Q: What is the starting design, and how does it sit? The target is a ribonuclease P protein component from Oscillospiraceae, and the binder is an antibody Fv.

Target sequence: MNKQPKPLTLTLNKEFRHAYYQGKSCATPYFILYLVRGRTGMRRYGITTSKKLGGAVQRNRARRLLRTAVWALADELPPGKDLVFVARERILSAKSPEVAAALRSALQRVQREPASGVSRRRGKPPAKKAAVPAGSGKEA

Starting antibody: VH: QVQLVQSGAEVKKPGASVKVSCKASGYGFDFNVIVWVRQAPGQGLEWMGDLFTEIGLLFYSENFKGRVTMTRDTSTSTVYMELSSLRSEDTAVYYCARLVMTKTLRMHWGQGTLVTVSS VL: DIQMTQSPSSLSASVGDRVTITCQASQDAGRSVSWYQQKPGKAPKLLIYYRDKLSDGVPSRFSGSGSGQDYTLTISSLQPEDFATYYCLQTSGTTSTFGQGTKLEIK

Here is the predicted structure of the unmutated complex.
């Protein structure tokens, strides 16, 4: 019956720094998503772009695609959380449904942070991820 | 690979300024943070500030009361840290470091720059 | 600013020992804690980031843990190359603070 209110836009520099250093992140081909605790009951997001995306036209397209994905998934956004996006160049060749699908997947993955990283990382290397070939240097 | 090369050692008088450079070589990371850290002789590490290079955000330690200025020159892949109104207690090795987030967080350090402040 | 109180300030241990170093933050720093190793005359080296994630190329004998205000670096079986000074760093909010360091020496 009632739609969720549209998410609010982040405006504070310290909110971006906080998101980065809290480390709950998920990379996709189109963006990197950071998820952090925000103000109770609020859903906020911020979109960063860089000159590597190109000029104002390209950067505005990246923002629009991400904003559209956020609004498409507004009812699925975790309340009381801030979302911070870092746009990646590949987003410029994406269509809106692809970005929204990536966001839905990223939201699920980023929220699965372990209660303690010690027990899971310490006891068992992930068997399926142990076969990552020469993966330590990728994206370096 | 990424390598950070810092400018050479400097000797300064109190009240002067010093500008330390940190040049990166390497290719495209999705996101970078440059961190400046110093270490006085026989002392621990002290954070001075960080710069989120792709979005231009700057954060400074309040311990320096606005004496620190960080800038960058994207054409030469160089960042700078300038410390003004130098005092003898600013004698230290100054390090730059680069944090790069891909699938994991990686960090590369410069070799350090000794700045000596003496009368 | 969040202060980081690191203990002990120095520690003597033998190869093969389990070593624990702690940092207490003056406020909850969440996941915004990292650990560094430094040898004399060298730049620091990142060991643990985001509280409990192992940096690339760091041996699995190193681990990080903690919640709220208490953070721990553990070396499960000390090796000769682990004798160094260790620092925690909090990066919560708009500033960062190192602990004062722990010098780990051979017994």
């Amino acid at each position: 019956m009632n739609k969720q209110p549209k998410p609010l836009t982040l405006t504070l520099n310290k909110e971006f720094r906080h998101a980065y250093y809290q480390g709950k992140s998920c990379a996709t081909p189109y963006f990197i998503l950071y998820l952090v605790r925000g103000r109770t009951g609020m859903r906020r997001y911020g979109i960063t772009t860089s000159k590597k995306l190109g000029g104002a036209v390209q950067r505005n397209r990246a923002r629009r695609l991400l904003r559209t994905a956020v609004w498409a998934l507004a009812d699925e956004l975790p309340p009381g959380k801030d979302l911070v996006f870092v746009a990646r160049e590949r987003i410029l060749s994406a269509k809106s449904p692809e970005v929204a699908a990536a966001l839905r997947s990223a939201l699920q993955r980023v929220q699965r942070e372990p209660a303690s990283g010690v027990s899971r990382r310490r006891g068992k290397p992930p068997a399926k991820k142990a076969a990552v070939p020469a993966g330590s240097g990728k994206e370096a | 690979q990424v390598q950070l090369v810092q400018s050479g050692a400097e000797v300064k008088k109190p009240g002067a300024s010093v500008k330390v450079s940190c040049k990166a070589s390497g290719y495209g990371f999705d996101f970078n943070v440059i961190v400046w850290v110093r270490q006085a002789p026989g002392q621990g590490l002290e954070w001075m500030g960080d710069l989120f290079t792709e979005i231009g955000l700057l954060f400074y330690s309040e311990n320096f009361k606005g004496r620190v200025t960080m800038t960058r020159d994207t054409s030469t892949s160089t960042v700078y840290m300038e410390l003004s109104s130098l005092r003898s207690e600013d004698t230290a090795v100054y390090y730059c470091a680069r944090l790069v987030m891909t699938k994991t967080l990686r960090m590369h350090w410069g070799q350090g720059t000794l700045v000596t402040v003496s009368s | 600013d969040i202060q980081m109180t690191q203990s002990p300030s120095s520690l003597s241990a033998s190869v093969g020992d389990r070593v624990t170093i702690t940092c207490q933050a003056s406020q909850d720093a969440g996941r915004s804690v990292s650990w560094y190793q430094q040898k004399p005359g060298k730049a620091p080296k990142l060991l643990i980031y985001y509280r409990d994630k192992l940096s690339d190329g760091v041996p699995s004998r190193f681990s990080g843990s903690g919640s709220g205000q208490d953070y721990t670096l553990t070396i499960s079986s000390l090796q000769p190359e682990d004798f160094a000074t260790y620092y925690c760093l909090q990066t919560s909010g708009t500033t960062s603070t190192f602990g004062q360091g722990t010098k780990l020496e051979i017994k």

A: Every structure and binding effect described here is computed, not measured. Numbering is sequential along each chain.

The antibody sits against a target helix bearing R17, Y20, Y21 and Q22. Heavy-chain F52 lies against target R17, Y20 and Y21, while heavy-chain D50 forms a salt bridge with R17 and a hydrogen bond with Y21. Heavy-chain F31 reaches target Y20 and V86. From the light chain, CDR-L3 hydrogen-bonds to target R17, and CDR-L1 meets Y21 and Q22. Each trial is compared with the baseline, the best design up to that point.

Q: What happens with heavy-chain F52R+R106Y?

A: It comes out far behind in the prediction. F52, in CDR-H2, lays its ring against target R17, Y20 and Y21, whereas R106, in CDR-H3, only grazes the target's tail. The variant has no reliable placement, so its contacts cannot be read. Trading an aromatic ring for a positive charge beside target R17 is a plausible cause, though neither mutation is tested alone.

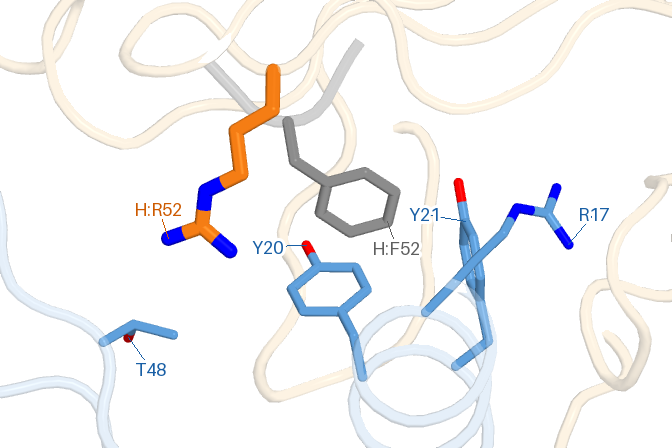
Heavy-chain F52R overlaid on the baseline pose near target R17, Y20 and Y21, with the old side chain gray, the new one orange and target residues blue. Dashes in these pictures mark polar contacts in a single prediction; a bond that most other predictions lack is treated as absent in the text.

Q: And heavy-chain D50Q + light-chain Y50W?

A: The prediction puts this pair far behind, with no dependable binding position. Glutamine can hydrogen-bond but lacks the charge that pairs heavy-chain D50 with target R17. Light-chain Y50, in CDR-L2, touches target Y21 and G23 and bonds to the Y20 backbone; tryptophan is bulkier and has no hydroxyl. Either change could be responsible.

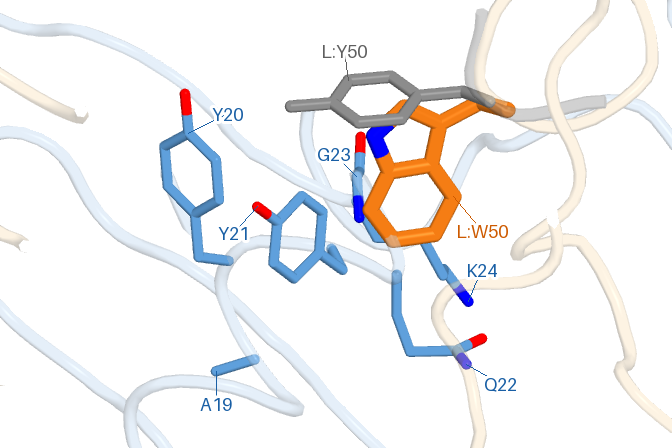
Light-chain Y50W overlaid on the baseline pose beside target Y20, Y21 and G23.

Q: How does heavy-chain V33A+T102E fare?

A: It comes out far ahead in the prediction and becomes the baseline. In CDR-H1, V33 rests against target Y20, while the smaller alanine has no lasting contact. In CDR-H3, T102 merely brushes target K138, but glutamate lies against I32 on a target strand.

The antibody resettles, bringing heavy-chain M101 against target Y20, D50 against Y21 and I55 against S50, while light-chain Y50 gives up its bond to the Y20 backbone. Trimming the valine may make room for this fit, and an acid may suit so basic a target, but the credit belongs to the pair.

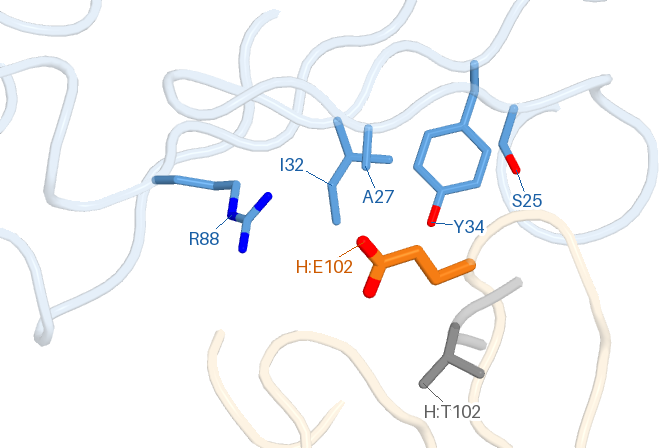
Heavy-chain T102E among target S25, I32, Y34 and R88.

Q: What about light-chain S32L+T94R?

A: This variant falls far behind in the prediction. In CDR-L1, leucine touches target Y21 and Q22 but cannot make the serine's hydrogen bond to Q22. In CDR-L3, the arginine leaves the threonine's contact with target K14 and makes a backbone bond to R17. Light-chain R31 also loses contacts with target Q22. Crowding at Q22, or added positive charge near K14 and R17, may explain the loss.

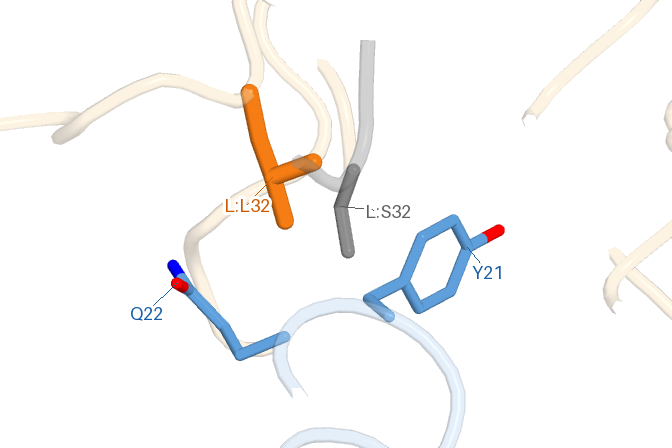
Light-chain S32L beside target Y21 and Q22.

Q: What does heavy-chain F52V + light-chain S32D do?

A: It lands far behind in the prediction, and its placement is uncertain. Valine is hydrophobic but probably too short to span target R17, Y20 and Y21 as phenylalanine does. Aspartate puts a charge where the neutral serine meets target Q22. Both replacements of heavy-chain F52 are consistent with a need for the ring, although each has a companion mutation.

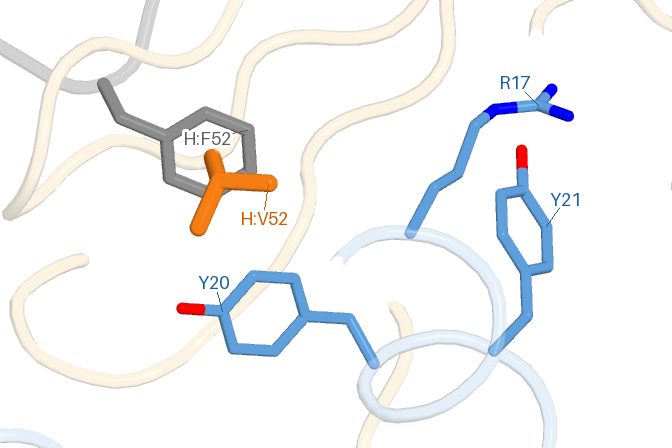
Heavy-chain F52V with target R17, Y20 and Y21.

Q: How about heavy-chain D30E+E54L?

A: Far behind is where the prediction places it. The antibody adopts a different pose. In CDR-H1, the salt bridge from D30 to target R88 gives way to one from the longer glutamate to K52. In CDR-H2, E54 lies against target K52, whereas leucine meets V86. Removing an acid from beside a lysine may hurt, but the rearrangement obscures the cause.

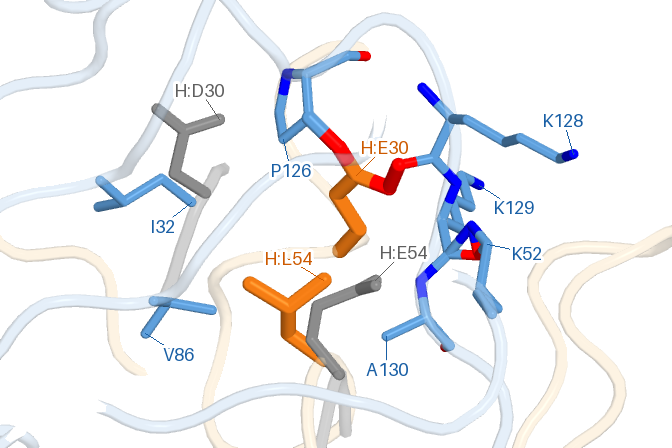
Heavy-chain D30E and E54L with target I32, K52, V86 and tail residues including K128.

Q: Where does heavy-chain I55E + light-chain R31N end up?

A: It ends up far behind in the prediction. Heavy-chain I55, in CDR-H2, touches target Y20, T48 and S50; glutamate retains Y20 and T48 but brings a charge to an uncharged patch. Light-chain R31, in CDR-L1, bonds to the backbone of target Q22 and G23 and pairs with E113, whereas the shorter asparagine only skims Q22. Heavy-chain M101 also loses touch with target Y21. Both substitutions look like poorer matches.

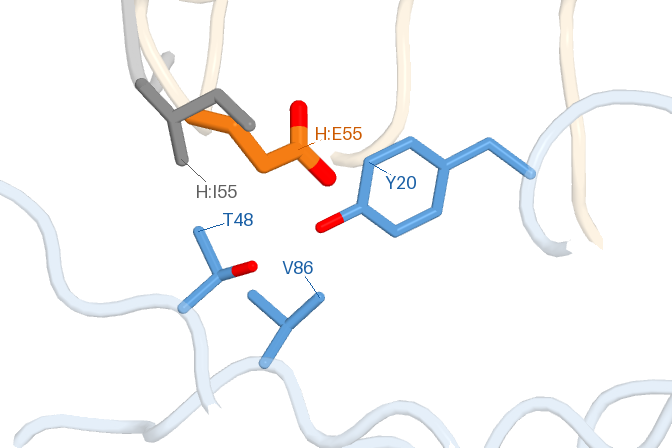
Heavy-chain I55E near target Y20, T48 and V86.

Q: And heavy-chain F59R + light-chain T94E?

A: These come out far behind in the prediction. F59, in CDR-H2, covers target N13, K14 and R17. The arginine hydrogen-bonds to target Y21 but sits close to the like charge of R17, and the light-chain glutamate leaves K14 and hardly reaches R17. Heavy-chain D50 loses its salt bridge to R17, and F52 its contact there. Repulsion may be unsettling the group around that target arginine.

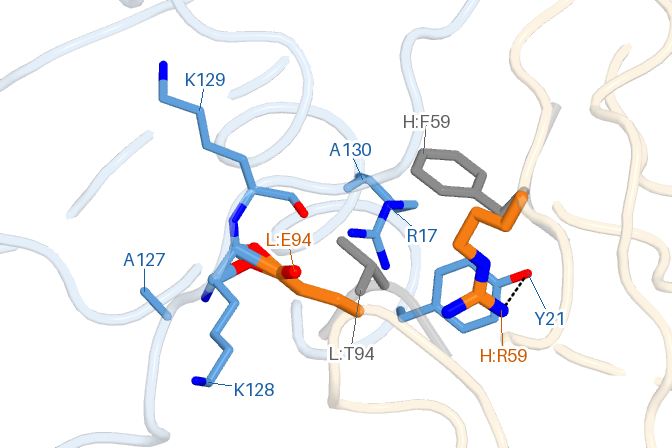
Heavy-chain F59R and light-chain T94E with target R17, Y21 and tail residues A127 to A130.

Q: What is the result of heavy-chain T104A + light-chain T91V?

A: The pair comes out ahead in the prediction and is carried forward as the baseline. Heavy-chain position 104, in CDR-H3, has no persistent target contact before or after. Light-chain V91, in CDR-L3, keeps the threonine's contact with target Y21 and adds a backbone bond to Q22. Light-chain G93 gains a backbone bond to target H18, while S32 loses its bond to Q22, so that bond seems dispensable.

Valine resembles threonine with a methyl in place of the hydroxyl, which may suit the tyrosine ring. An indirect effect of the alanine remains possible.

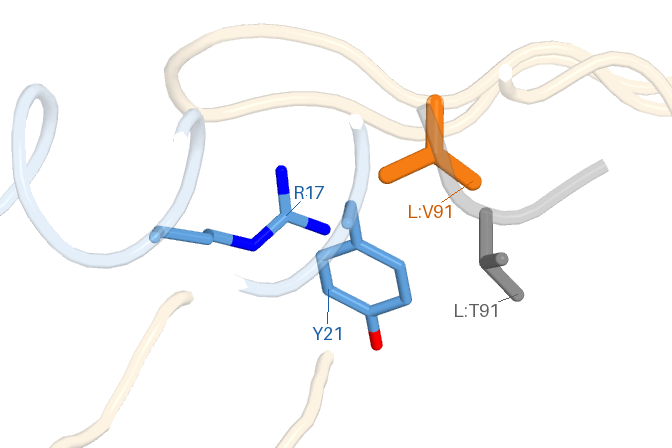
Light-chain T91V beside target R17 and Y21.

Q: What happens with light-chain T95S+S96Y?

A: It comes out about level in the prediction, so the baseline stays. Both CDR-L3 residues give up hydrogen bonds to target R17: the new serine barely reaches it, and the tyrosine lies against Y21 instead. Heavy-chain L105 also gains contact with target Y21, while light-chain D28 loses a salt bridge to R37. New packing may offset the lost polar contacts.

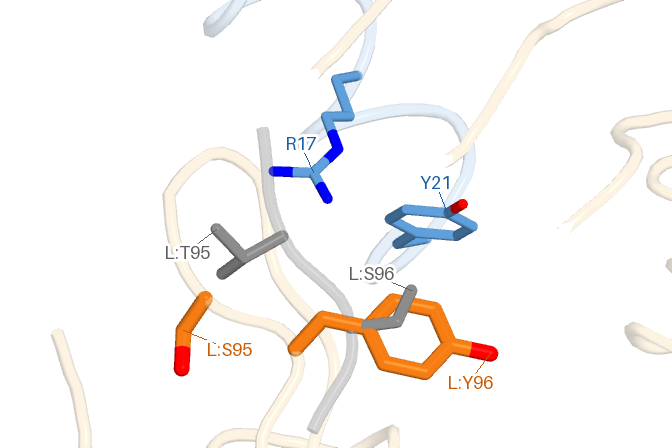
Light-chain T95S and S96Y with target R17 and Y21.

Q: How does light-chain R31K+S92D compare?

A: It comes out behind in the prediction. R31 lies along target Q22, G23 and K24, with hydrogen bonds to Q22 and G23, but lysine holds no stable contact. In CDR-L3, position 92 goes from glancing contacts to a backbone bond with target R17, while neighbouring G93 loses its bonds to R17 and H18. Charge alone seems not to replace arginine's broad hydrogen-bonding tip, though the aspartate may contribute.

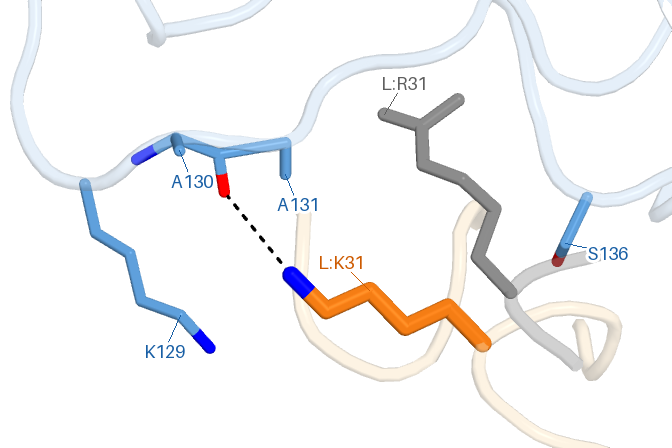
Light-chain R31K with target tail residues K129, A130, A131 and S136.

Q: What about heavy-chain F59Y + light-chain S32L?

A: The prediction leaves it far behind, without a trustworthy pose. Tyrosine adds only a hydroxyl to the ring covering target N13, K14 and R17, while leucine adds bulk where serine meets Y21 and Q22. Light-chain S32L has now lost with different partners, which suggests a tight space without clearing F59Y.

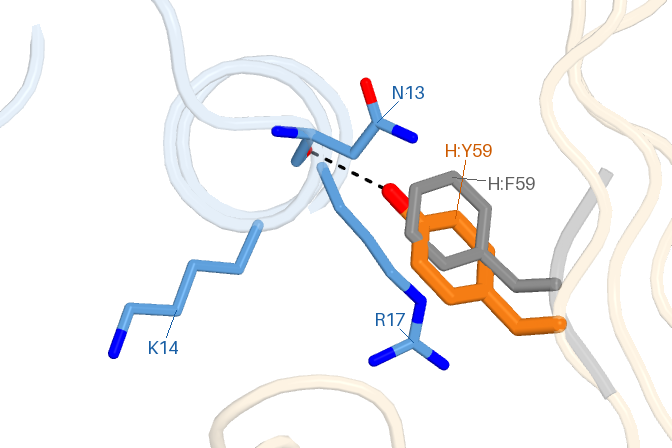
Heavy-chain F59Y beside target N13, K14 and R17.

Q: And heavy-chain D50L + light-chain S96E?

A: This also finishes far behind in the prediction, and no arrangement is well supported. Leucine can make neither the aspartate's salt bridge to target R17 nor its bond to Y21. Glutamate replaces a serine that bonds to R17, but supplying an acid there does not rescue the design. The location of the charge probably matters.

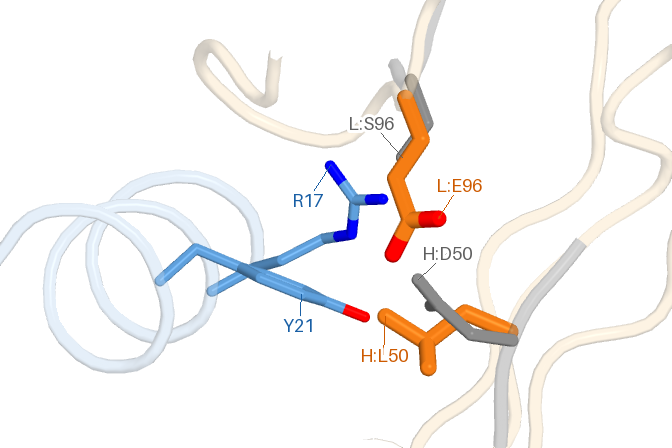
Heavy-chain D50L and light-chain S96E overlaid on the baseline pose near target R17 and Y21.

Q: How does heavy-chain F31W+F59D do?

A: It roughly ties in the prediction and is not kept. F31, in CDR-H1, touches target Y20, Y34 and V86; tryptophan keeps Y20 and V86, reaches I32 and hydrogen-bonds to Y34. Aspartate at 59 trades contacts with target N13 and K14 for a salt bridge to R17. Elsewhere, heavy-chain E54 gains a bond to target S50, while the light chain loses links to H18 and R37. Gains and losses may cancel.

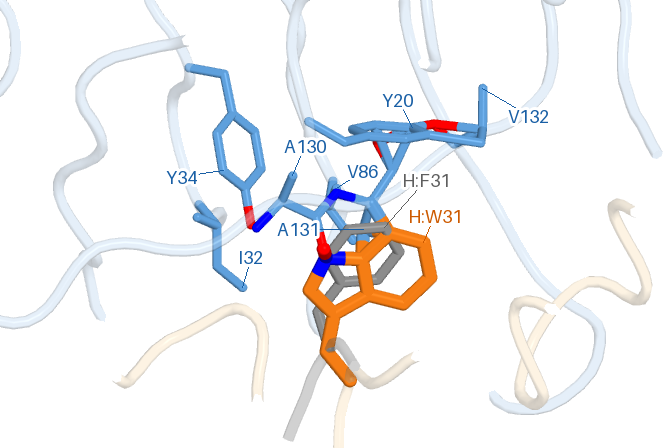
Heavy-chain F31W among target Y20, I32, Y34 and V86.

Q: What does light-chain R31L+K53I give?

A: It trails far behind in the prediction. Leucine only brushes target Q22, losing the arginine's hold along Q22 to K24. Position 53, in CDR-L2, goes from no regular contact to grazing target R121. The light chain gains contacts with the target's tail, but D28 loses its bridge to R37 and A29 its bond to Q22. Tail contacts appear a poor substitute.

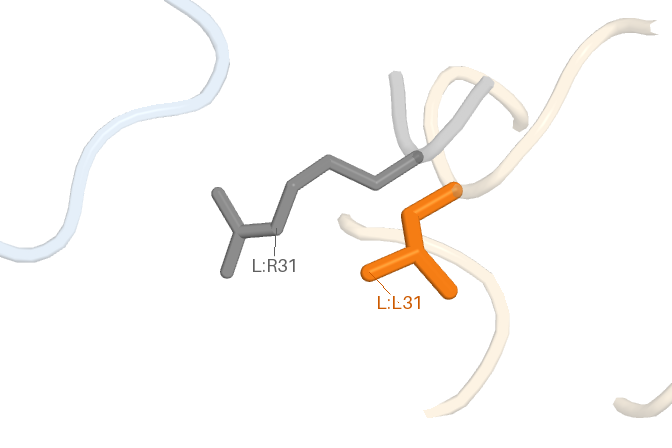
Light-chain R31L, with no target residue near enough to draw.

Q: Which design is best overall?

A: The one carrying heavy-chain V33A+T102E+T104A and light-chain T91V. It comes out far ahead of the start in the prediction, with a confidently modelled interface.

Final antibody: VH: QVQLVQSGAEVKKPGASVKVSCKASGYGFDFNAIVWVRQAPGQGLEWMGDLFTEIGLLFYSENFKGRVTMTRDTSTSTVYMELSSLRSEDTAVYYCARLVMEKALRMHWGQGTLVTVSS VL: DIQMTQSPSSLSASVGDRVTITCQASQDAGRSVSWYQQKPGKAPKLLIYYRDKLSDGVPSRFSGSGSGQDYTLTISSLQPEDFATYYCLQVSGTTSTFGQGTKLEIK

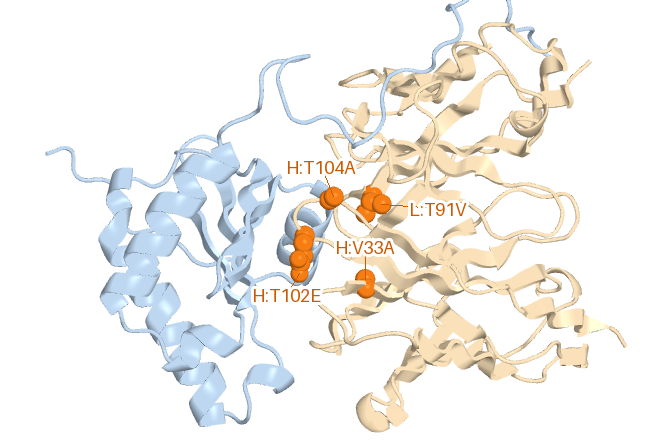
The final complex, with the target pale blue, the antibody pale orange and the side chains that differ from the start as orange spheres.

Q: What does this target want from a binder?

A: The predictions favor a close fit around target R17, Y20, Y21 and Q22, though paired mutations make each preference an inference. On the heavy chain, that means an acid at 50 for target R17, an aromatic ring at 52, and hydrophobic residues at 55 and 101. They favor alanine at 33 together with glutamate at 102, which reaches target S25 and I32. A large aromatic suits 31, and phenylalanine suits 59, with aspartate tolerated there alongside tryptophan at 31.

On the light chain, they favor arginine at 31 along target Q22 to K24, a small neutral residue at 32, and valine at 91 against Y21, paired with heavy-chain A104. Light-chain 95 and 96 allow some variation.

They disfavor new positive charge near target K14 and R17, removing the heavy-chain D50 acid or F52 ring, enlarging light-chain S32, and replacing light-chain R31, even with lysine.